# Fitting an antibody Fv to a charged and aromatic face of RraB

This site asks a binder to cover aromatic and aliphatic side chains while accommodating the lysines and glutamates beside them. Burying the greasy groups releases water favorably, but burying a charge is costly unless it finds a partner. The mostly helical surface belongs to the ribonuclease E inhibitor RraB from Alteromonadaceae.

Target sequence: MIENKLRCLSNSGFDLSGQRRIEFEFYMTTKVSLDKLFSKLNVQDGSAQLIRRKLKSGGYSLRVRCQVYCNSKHIGEWLSFYTIVGRECNAILENWRFVVRT

Starting Fv: VH: EVQLVESGGGLVQPGGSLRLSCAASGFTGYILATHWVRQAPGKGLEWVASIFTVTGNTYYADSVKGRFTISADTSKNTAYLQMNSLRAEDTAVYYCARVVFYRGAPIMAYWGQGTLVTVSS VL: DIQMTQSPSSLSASVGDRVTITCRASQSIYNVLAWYQQKPGKAPKLLIYSASTLQSGVPSRFSGSRSGTDFTLTISSLQPEDFATYYCQQDYSNYNTFGQGTKVEIK

Backbone model:
Amino acid sequence: MIENKLRCLSNSGFDLSGQRRIEFEFYMTTKVSLDKLFSKLNVQDGSAQLIRRKLKSGGYSLRVRCQVYCNSKHIGEWLSFYTIVGRECNAILENWRFVVRT
Amino acid sequence: EVQLVESGGGLVQPGGSLRLSCAASGFTGYILATHWVRQAPGKGLEWVASIFTVTGNTYYADSVKGRFTISADTSKNTAYLQMNSLRAEDTAVYYCARVVFYRGAPIMAYWGQGTLVTVSS
Amino acid sequence: DIQMTQSPSSLSASVGDRVTITCRASQSIYNVLAWYQQKPGKAPKLLIYSASTLQSGVPSRFSGSRSGTDFTLTISSLQPEDFATYYCQQDYSNYNTFGQGTKVEIK
């Protein structure tokens, strides 16, 4: 899955060298879960950008932007961390994407 | 207290098989991966294999590819190394090491004390 | 695979000496390099990660630096407990690689 996404981007000419800004997106149903996850992630990596949102459909979103080395190993390590910490806070890691705008 | 305990080492003839276990206890952090790293007597450290927790991806050193298989049982918080077609050059102390997420970085911070594998006629 | 060439293979030094150990990567690994200390009969202990960041509980006399594919571990004033073997490790690729090790011995 990770390898396929990277292969598609590389084949499209996207530069995967070095670190790139990646956004990890969480969903949770309660503000308590949002606040708990926000607090844990804010302590874990002060350089990460955290974007909280209340959804029109109900529930909440937390997007986390950080610099990641773009190979399957490093992206996999970040996915593992975010998946585990999300579950601890009753939040689901729903998606991850490259941030193409600066 | 965090502990990693390797077991399953011993004396085996060339061509034989062994299964190593790495049992973890007392872990409260975010475990990302488990590695096996070996050290032949009087020699340096050599990475052998890795398994990643969420993706399930596995990676092997060329020297063991096709002969060794890394696996994990998350319900037992245990990783395994199945070693087949053993050779004299596989003689080493085998360490398991655990990668955790710490201050924005994956680090190989936890190591067991090792289990000795001797491959000899 | 990425090769890590570590030097020297051994050195002799006195307490209080400044000790420098180097690793060269065969290709760019950015700053994804760790340094380990290992004493006889014991598992390796992580000293430095991300090339220059000290692990918690590691004395400030240890430091790491990077220049391109060249990495340096420095002990500013060698202490008796620092006599050990030191390894660098690249963790950038899916296939980890350790340097050959540097044994630091008492003169």

All structures and effects on binding here are computed from modelled interfaces, and none is measured. Binder residues are marked HC (heavy chain) or LC (light chain), and unmarked residues belong to the target. Numbering is sequential along each chain. Each step modifies the best design so far, called the reference.

## Step 1: HC I31V / LC D91S

HC I31, in CDR-H1, grazes target I84. LC D91, in CDR-L3, forms a salt bridge with K73 but lies near the like charge of E77, and its backbone hydrogen-bonds to K73 and H74.

What the pair is predicted to do to binding is strengthen it, and both changes enter the reference. LC S91 keeps the backbone bonds, LC S93 gains one to K73, and HC V31 still grazes I84. Relieving repulsion from E77 may outweigh losing the salt bridge, though neither change is tested alone.

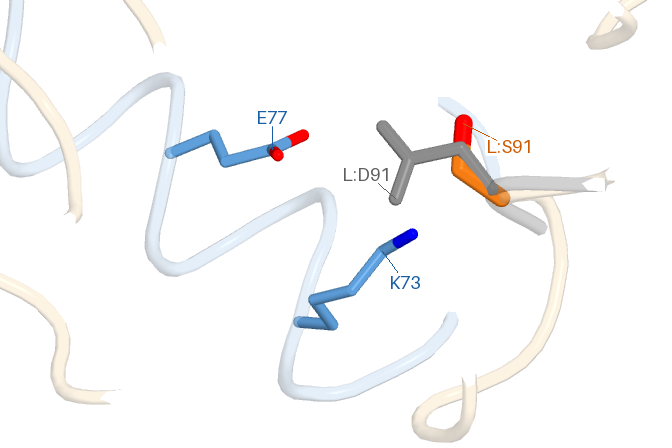
LC D91S near target K73 and E77, with the old side chain gray, the new one orange and target residues blue. The close-ups each come from a single predicted structure, whose polar contacts are dashed; a bond that most other predictions lack is treated as absent in the text.

## Step 2: HC R103L / LC Y30L

HC R103, in CDR-H3, only brushes Q44. LC Y30, in CDR-L1, rests against G18 and Y69 and hydrogen-bonds to the G18 backbone.

The double mutation severely compromises predicted affinity, so the reference stands. The variant cannot be placed reliably on the target. Leucine has neither tyrosine's ring nor its hydroxyl, which makes the light-chain change the likelier cause.

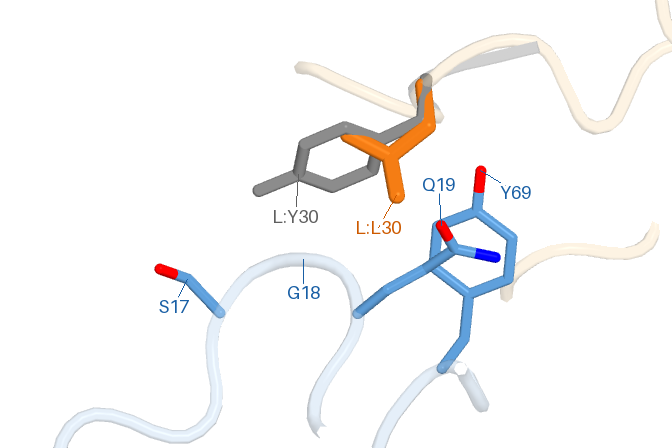
LC Y30L overlaid on the reference pose, with target S17, G18, Q19 and Y69.

## Step 3: LC Y30G/N94T

LC Y30 spans G18 and Y69, while LC N94, in CDR-L3, hydrogen-bonds to S72 and the K73 backbone.

These changes greatly weaken modelled binding and are dropped. No dependable pose emerges. Glycine removes the side chain entirely, and threonine may be too short to replace the asparagine's bonds, so either change could be responsible.

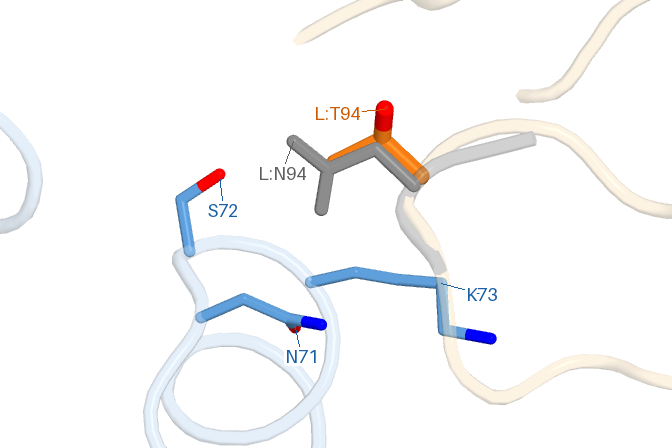
LC N94T overlaid on the reference pose, with target N71, S72 and K73.

## Step 4: HC P106Y / LC N31A

HC P106, in CDR-H3, sits against E77. LC N31, in CDR-L1, hydrogen-bonds to Y69.

The pair renders the binder far less potent at binding in the prediction and is discarded. With the pose uncertain, the new contacts are unknown. Tyrosine may crowd the target helix or disturb a loop shaped by proline, and alanine cannot supply a side-chain hydrogen bond.

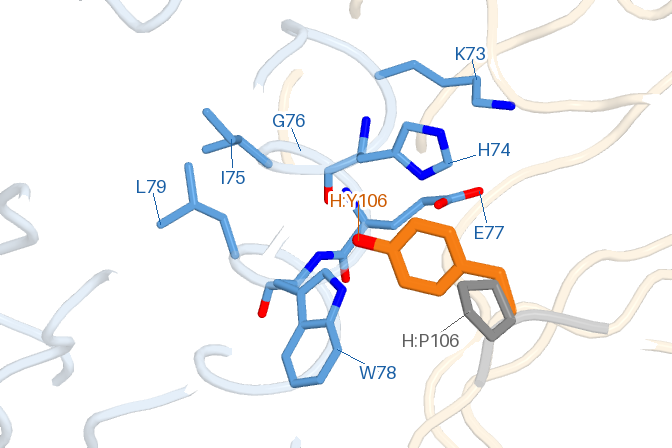
HC P106Y overlaid on the reference pose, beside target residues K73 through L79.

## Step 5: HC Y30H/T53R

HC Y30, in CDR-H1, lies across Q44, F81, I84, V85 and E88 and hydrogen-bonds to E88. HC T53, in CDR-H2, lightly touches S80.

The computed effect is a large loss of binding, and the reference stays. HC H30 keeps most of the tyrosine's contacts but loses Q44, and HC R53 merely grazes I84. The backbone bond from HC G104 to Q44 disappears, as does the bond from LC N94 to S72. Losses so far apart suggest a shifted fit, perhaps from accommodating the bulky arginine.

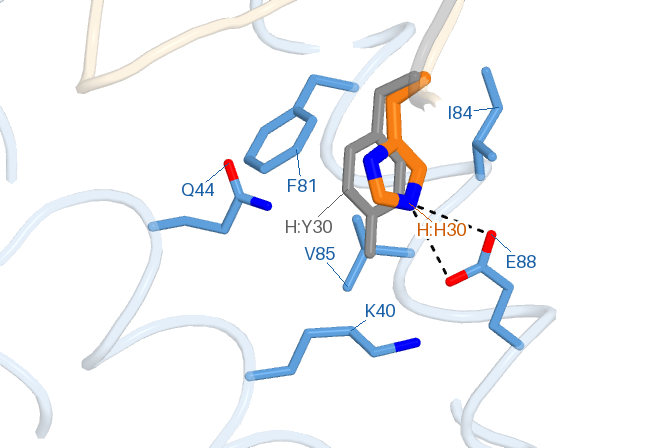
HC Y30H with target K40, Q44, F81, I84, V85 and E88.

## Step 6: HC F52T/V99N

HC F52, in CDR-H2, leans on K73 and E77. HC V99, in CDR-H3, just reaches E77.

The double mutation roughly spares predicted affinity and is not carried forward. HC T52 only skims K73, G76, E77 and S80, but HC N99 hydrogen-bonds to E77 and the HC V54 backbone bonds to S80. New polar contacts plausibly offset the lost ring.

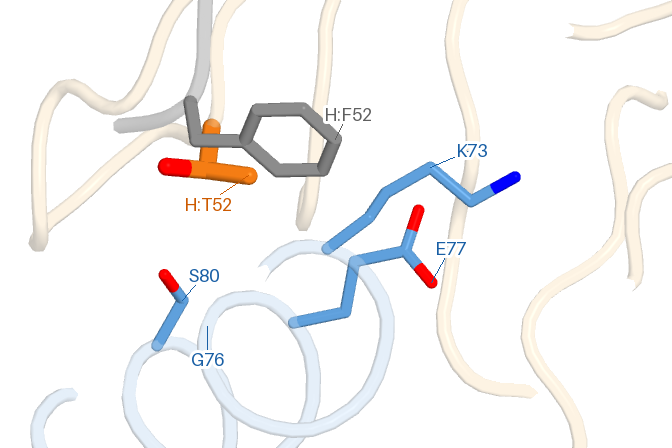
HC F52T with target K73, G76, E77 and S80.

## Step 7: HC Y59L/R103Q

HC Y59, in CDR-H2, hydrogen-bonds to S72, and HC R103 sits at the fringe near Q44.

The pair has no clear effect on modelled binding, so the reference is kept. HC L59 trades the hydrogen bond for packing against K73, HC Q103 remains peripheral, and the HC V54 backbone again bonds to S80. Both positions appear tolerant.

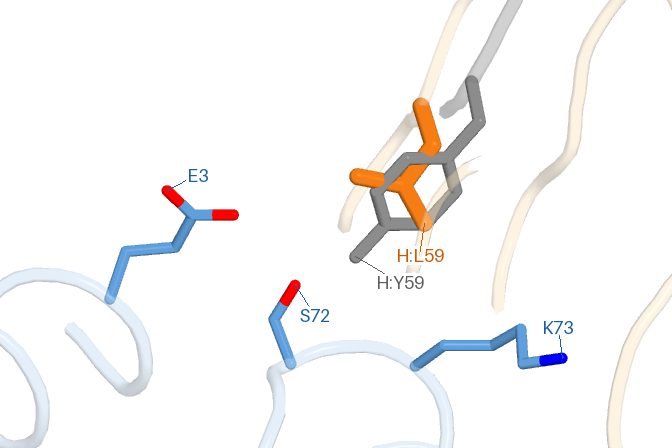
HC Y59L with target E3, S72 and K73.

## Step 8: HC F101Y / LC Y30T

HC F101, in CDR-H3, nestles against W78 and F81. LC Y30 contacts G18 and Y69.

Together the changes render the binder much less potent in the model, with no trustworthy pose, and are dropped. The hydroxyl added at HC 101 could be poorly accommodated. However, every replacement of LC Y30 has now accompanied a collapse, which points toward that tyrosine without isolating it.

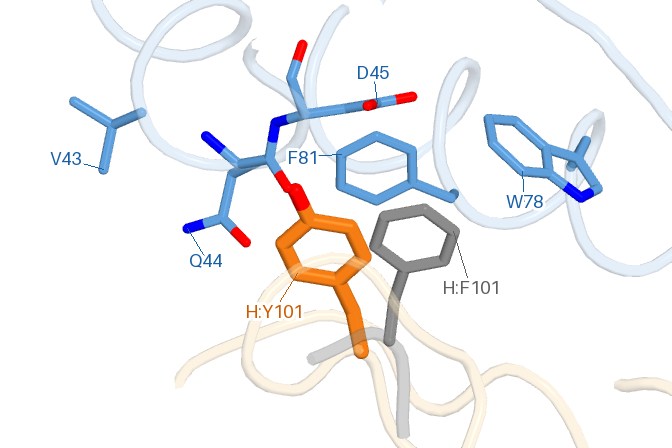
HC F101Y overlaid on the reference pose, with target V43, Q44, D45, W78 and F81.

## Step 9: HC Y30D / LC Y92I

HC Y30 covers the patch from F81 to E88. LC Y92, in CDR-L3, lies against Y69, and its backbone hydrogen-bonds to N71 and H74.

What this pair does to expected binding is weaken it sharply, leaving the reference in place. The modelled pose is unreliable. Aspartate would bring a negative charge near E88 and a hydrophobic patch, while isoleucine removes an aromatic partner of Y69. Either could be costly.

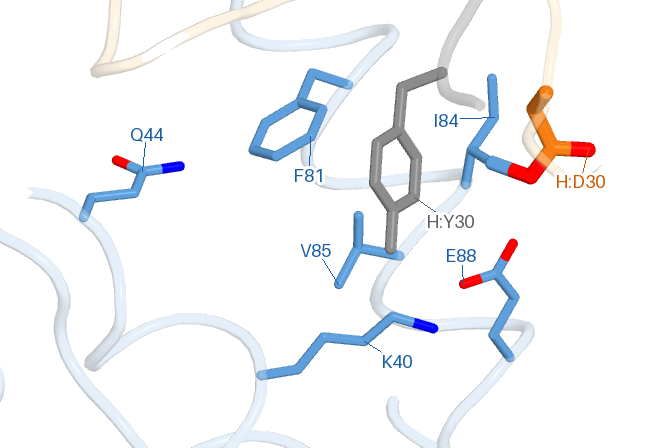
HC Y30D with target K40, Q44, F81, I84, V85 and E88.

## Step 10: HC A33S/F101W

HC A33, in CDR-H1, has no steady contact with the target. HC F101 meets W78 and F81.

The double mutation boosts predicted affinity and becomes the reference. HC W101 keeps both aromatic partners, extends to D45 and hydrogen-bonds to the Q44 backbone. HC S33 makes no lasting contact, so the indole, with its wider surface and NH donor, is the likelier source of the gain.

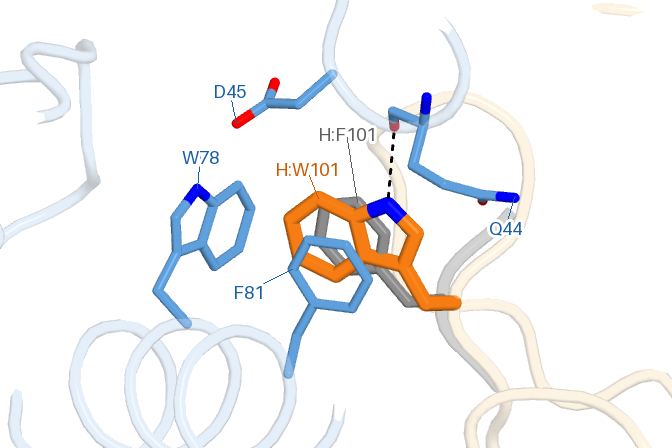
HC F101W with target Q44, D45, W78 and F81.

## Step 11: HC V31I/Y59R

HC V31 grazes I84. HC Y59 hydrogen-bonds to S72 and, in this reference, also touches K73.

These changes leave computed binding about the same and are not retained. HC R59 keeps the S72 bond and forms a salt bridge with E3, while HC I31 stays marginal. The packing against K73 goes, as does the LC S93 backbone bond to it, which may cancel any benefit from the charge pair.

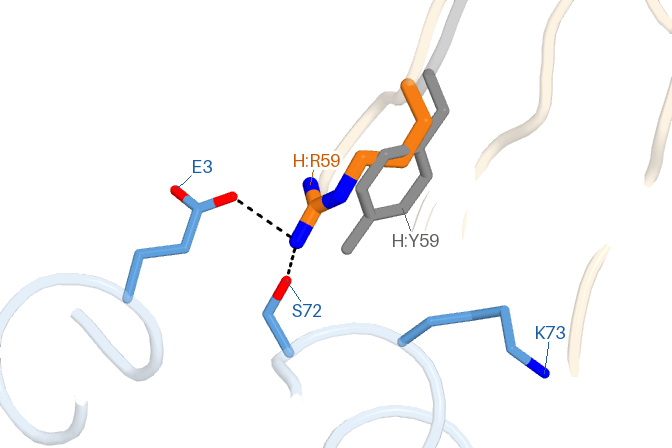
HC Y59R with target E3, S72 and K73.

## Step 12: HC V31I/W101F

HC V31 is at the edge of I84. HC W101 contacts D45, W78 and F81 and bonds to the Q44 backbone.

The pair renders the binder less potent in the prediction, so the reference holds. HC F101 keeps only W78 and F81, and HC P106 loses contact with W78. Since HC I31 still just grazes I84 and was tolerated in step 11, the missing tryptophan probably explains the decline.

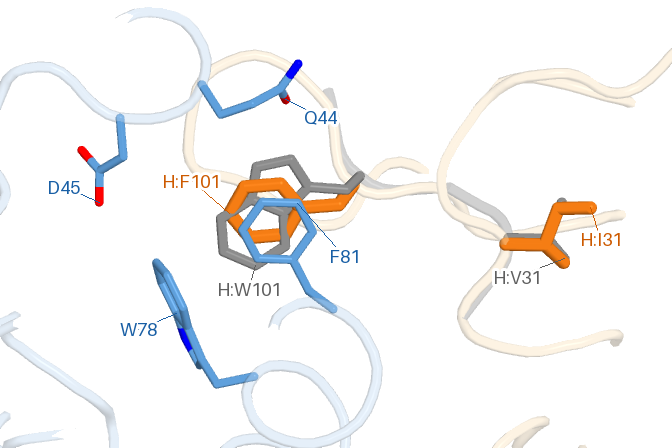
HC W101F and HC V31I, with target Q44, D45, W78 and F81.

## Step 13: HC F52N / LC N96D

HC F52 rests on K73 and E77. LC N96, in CDR-L3, has no persistent target contact.

The predicted effect on binding is to strengthen it, and both changes join the reference. HC N52 hydrogen-bonds to S80 and the G76 backbone, and LC D96 forms a salt bridge with K73. The HC V54 backbone bonds to S80, and LC N94 settles against K73. Unlike the original LC D91, this aspartate reaches the lysine with no evident repulsion from E77. Either change, or both, may supply the gain.

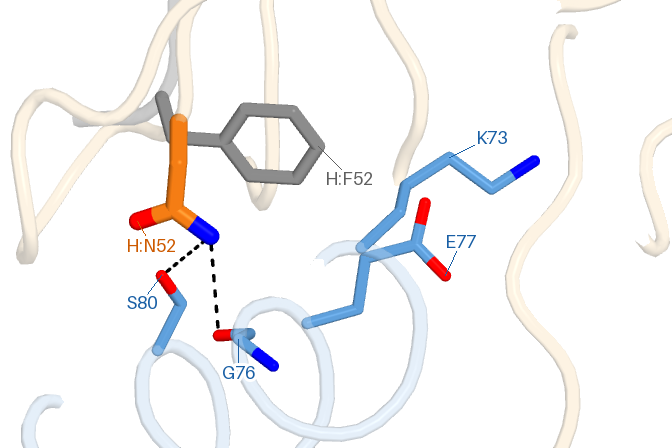
HC F52N with target K73, G76, E77 and S80.

## Step 14: HC L32V/V54P

HC L32, in CDR-H1, contacts E77, S80 and F81. HC V54, in CDR-H2, touches S80, T83 and I84 and bonds to S80 through its backbone.

The double mutation compromises predicted affinity and is discarded. Both new side chains keep their neighbors, but proline has no backbone NH to donate. HC T53 and HC T55 bond to S80 instead, and HC T55 touches L79. HC N52 loses its hydrogen bonds, and HC W101 loses its bond to Q44. CDR-H2 seems to rearrange into a poorer network, though the shorter HC V32 may contribute.

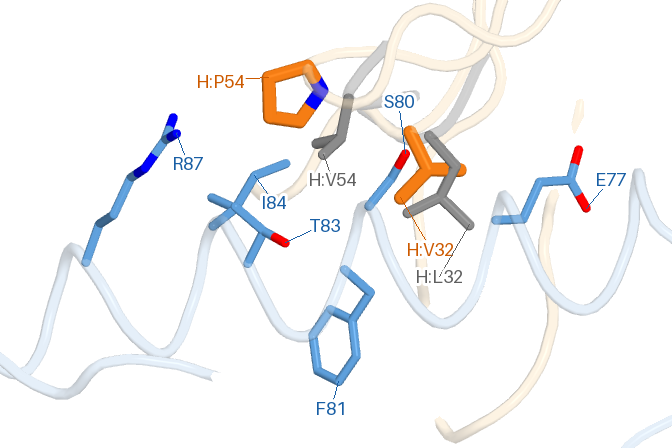
HC V54P and HC L32V, with target E77, S80, F81, T83, I84 and R87.

## Step 15: HC N52F/W101F

HC N52 bonds to G76 and S80, while HC W101 bonds to Q44 and contacts D45, W78 and F81.

Restoring both phenylalanines greatly weakens modelled binding, and the reference is unchanged. The rings regain their original contacts but cannot make those hydrogen bonds. HC V54 also loses its bond to S80, and HC Y59 lets go of K73. The drop exceeds that in step 12, suggesting that HC N52 matters too, although the references differ.

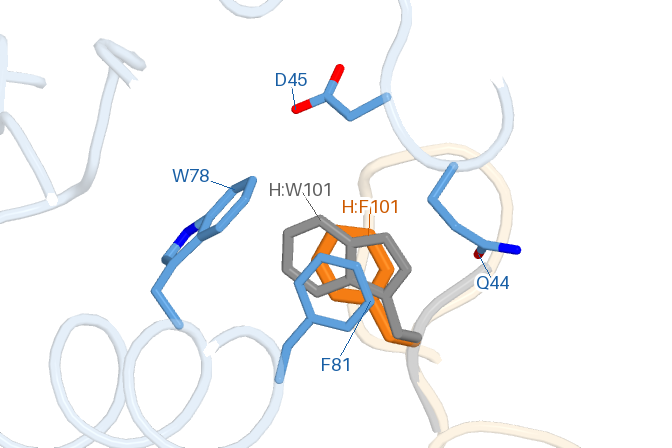
HC W101F with target Q44, D45, W78 and F81.

## Step 16: HC Y30Q/R103L

HC Y30 lies over Q44, F81, I84 and V85 and bonds to E88. HC R103 brushes Q44.

The pair renders the binder neither clearly more nor less potent in the model and is not adopted. HC Q30 hydrogen-bonds to Q44 and E88 while still touching F81 and I84, so a ring appears dispensable here. HC L103 only skims V43 and Q44. Its tolerance supports LC Y30L as the main problem in step 2.

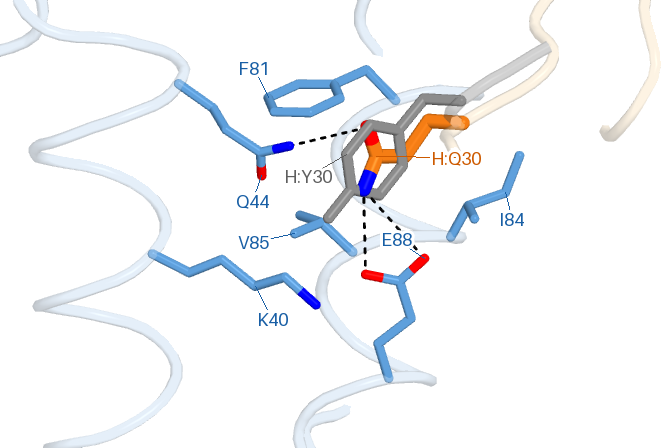
HC Y30Q with target K40, Q44, F81, I84, V85 and E88.

## The resulting design

The best design is the reference from step 13, carrying HC I31V/A33S/F52N/F101W and LC D91S/N96D. Its interface is modelled with confidence, and it is predicted to bind far better than the starting Fv.

Final Fv: VH: EVQLVESGGGLVQPGGSLRLSCAASGFTGYVLSTHWVRQAPGKGLEWVASINTVTGNTYYADSVKGRFTISADTSKNTAYLQMNSLRAEDTAVYYCARVVWYRGAPIMAYWGQGTLVTVSS VL: DIQMTQSPSSLSASVGDRVTITCRASQSIYNVLAWYQQKPGKAPKLLIYSASTLQSGVPSRFSGSRSGTDFTLTISSLQPEDFATYYCQQSYSNYDTFGQGTKVEIK

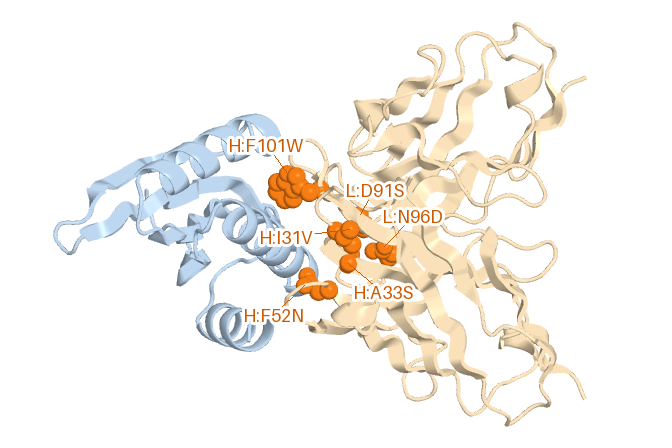
The whole final complex, with the target pale blue, the binder pale orange and side chains that differ from the start as orange spheres.

## What this target wants

On the heavy chain, the predictions favor tryptophan at HC 101, covering W78 and F81 while bonding to the Q44 backbone. They favor a small polar side chain at HC 52, asparagine being the best seen, and a backbone NH at HC 54 available to S80. HC 30 suits tyrosine or glutamine, each able to cover F81 and I84 and reach E88. HC 31, HC 59 and HC 103 appear permissive.

On the light chain, they favor keeping LC Y30, LC N31 and LC Y92 around Y69, and LC N94 beside S72 and K73. The preferred arrangement around K73 is an acid at LC 96 with a neutral serine at LC 91.

The predictions argue against acids near E77 or E88, bulky replacements at HC 53 or HC 106, proline at HC 54 and loss of the light-chain tyrosines. Because every step pairs two changes, these assignments to single residues remain inferences.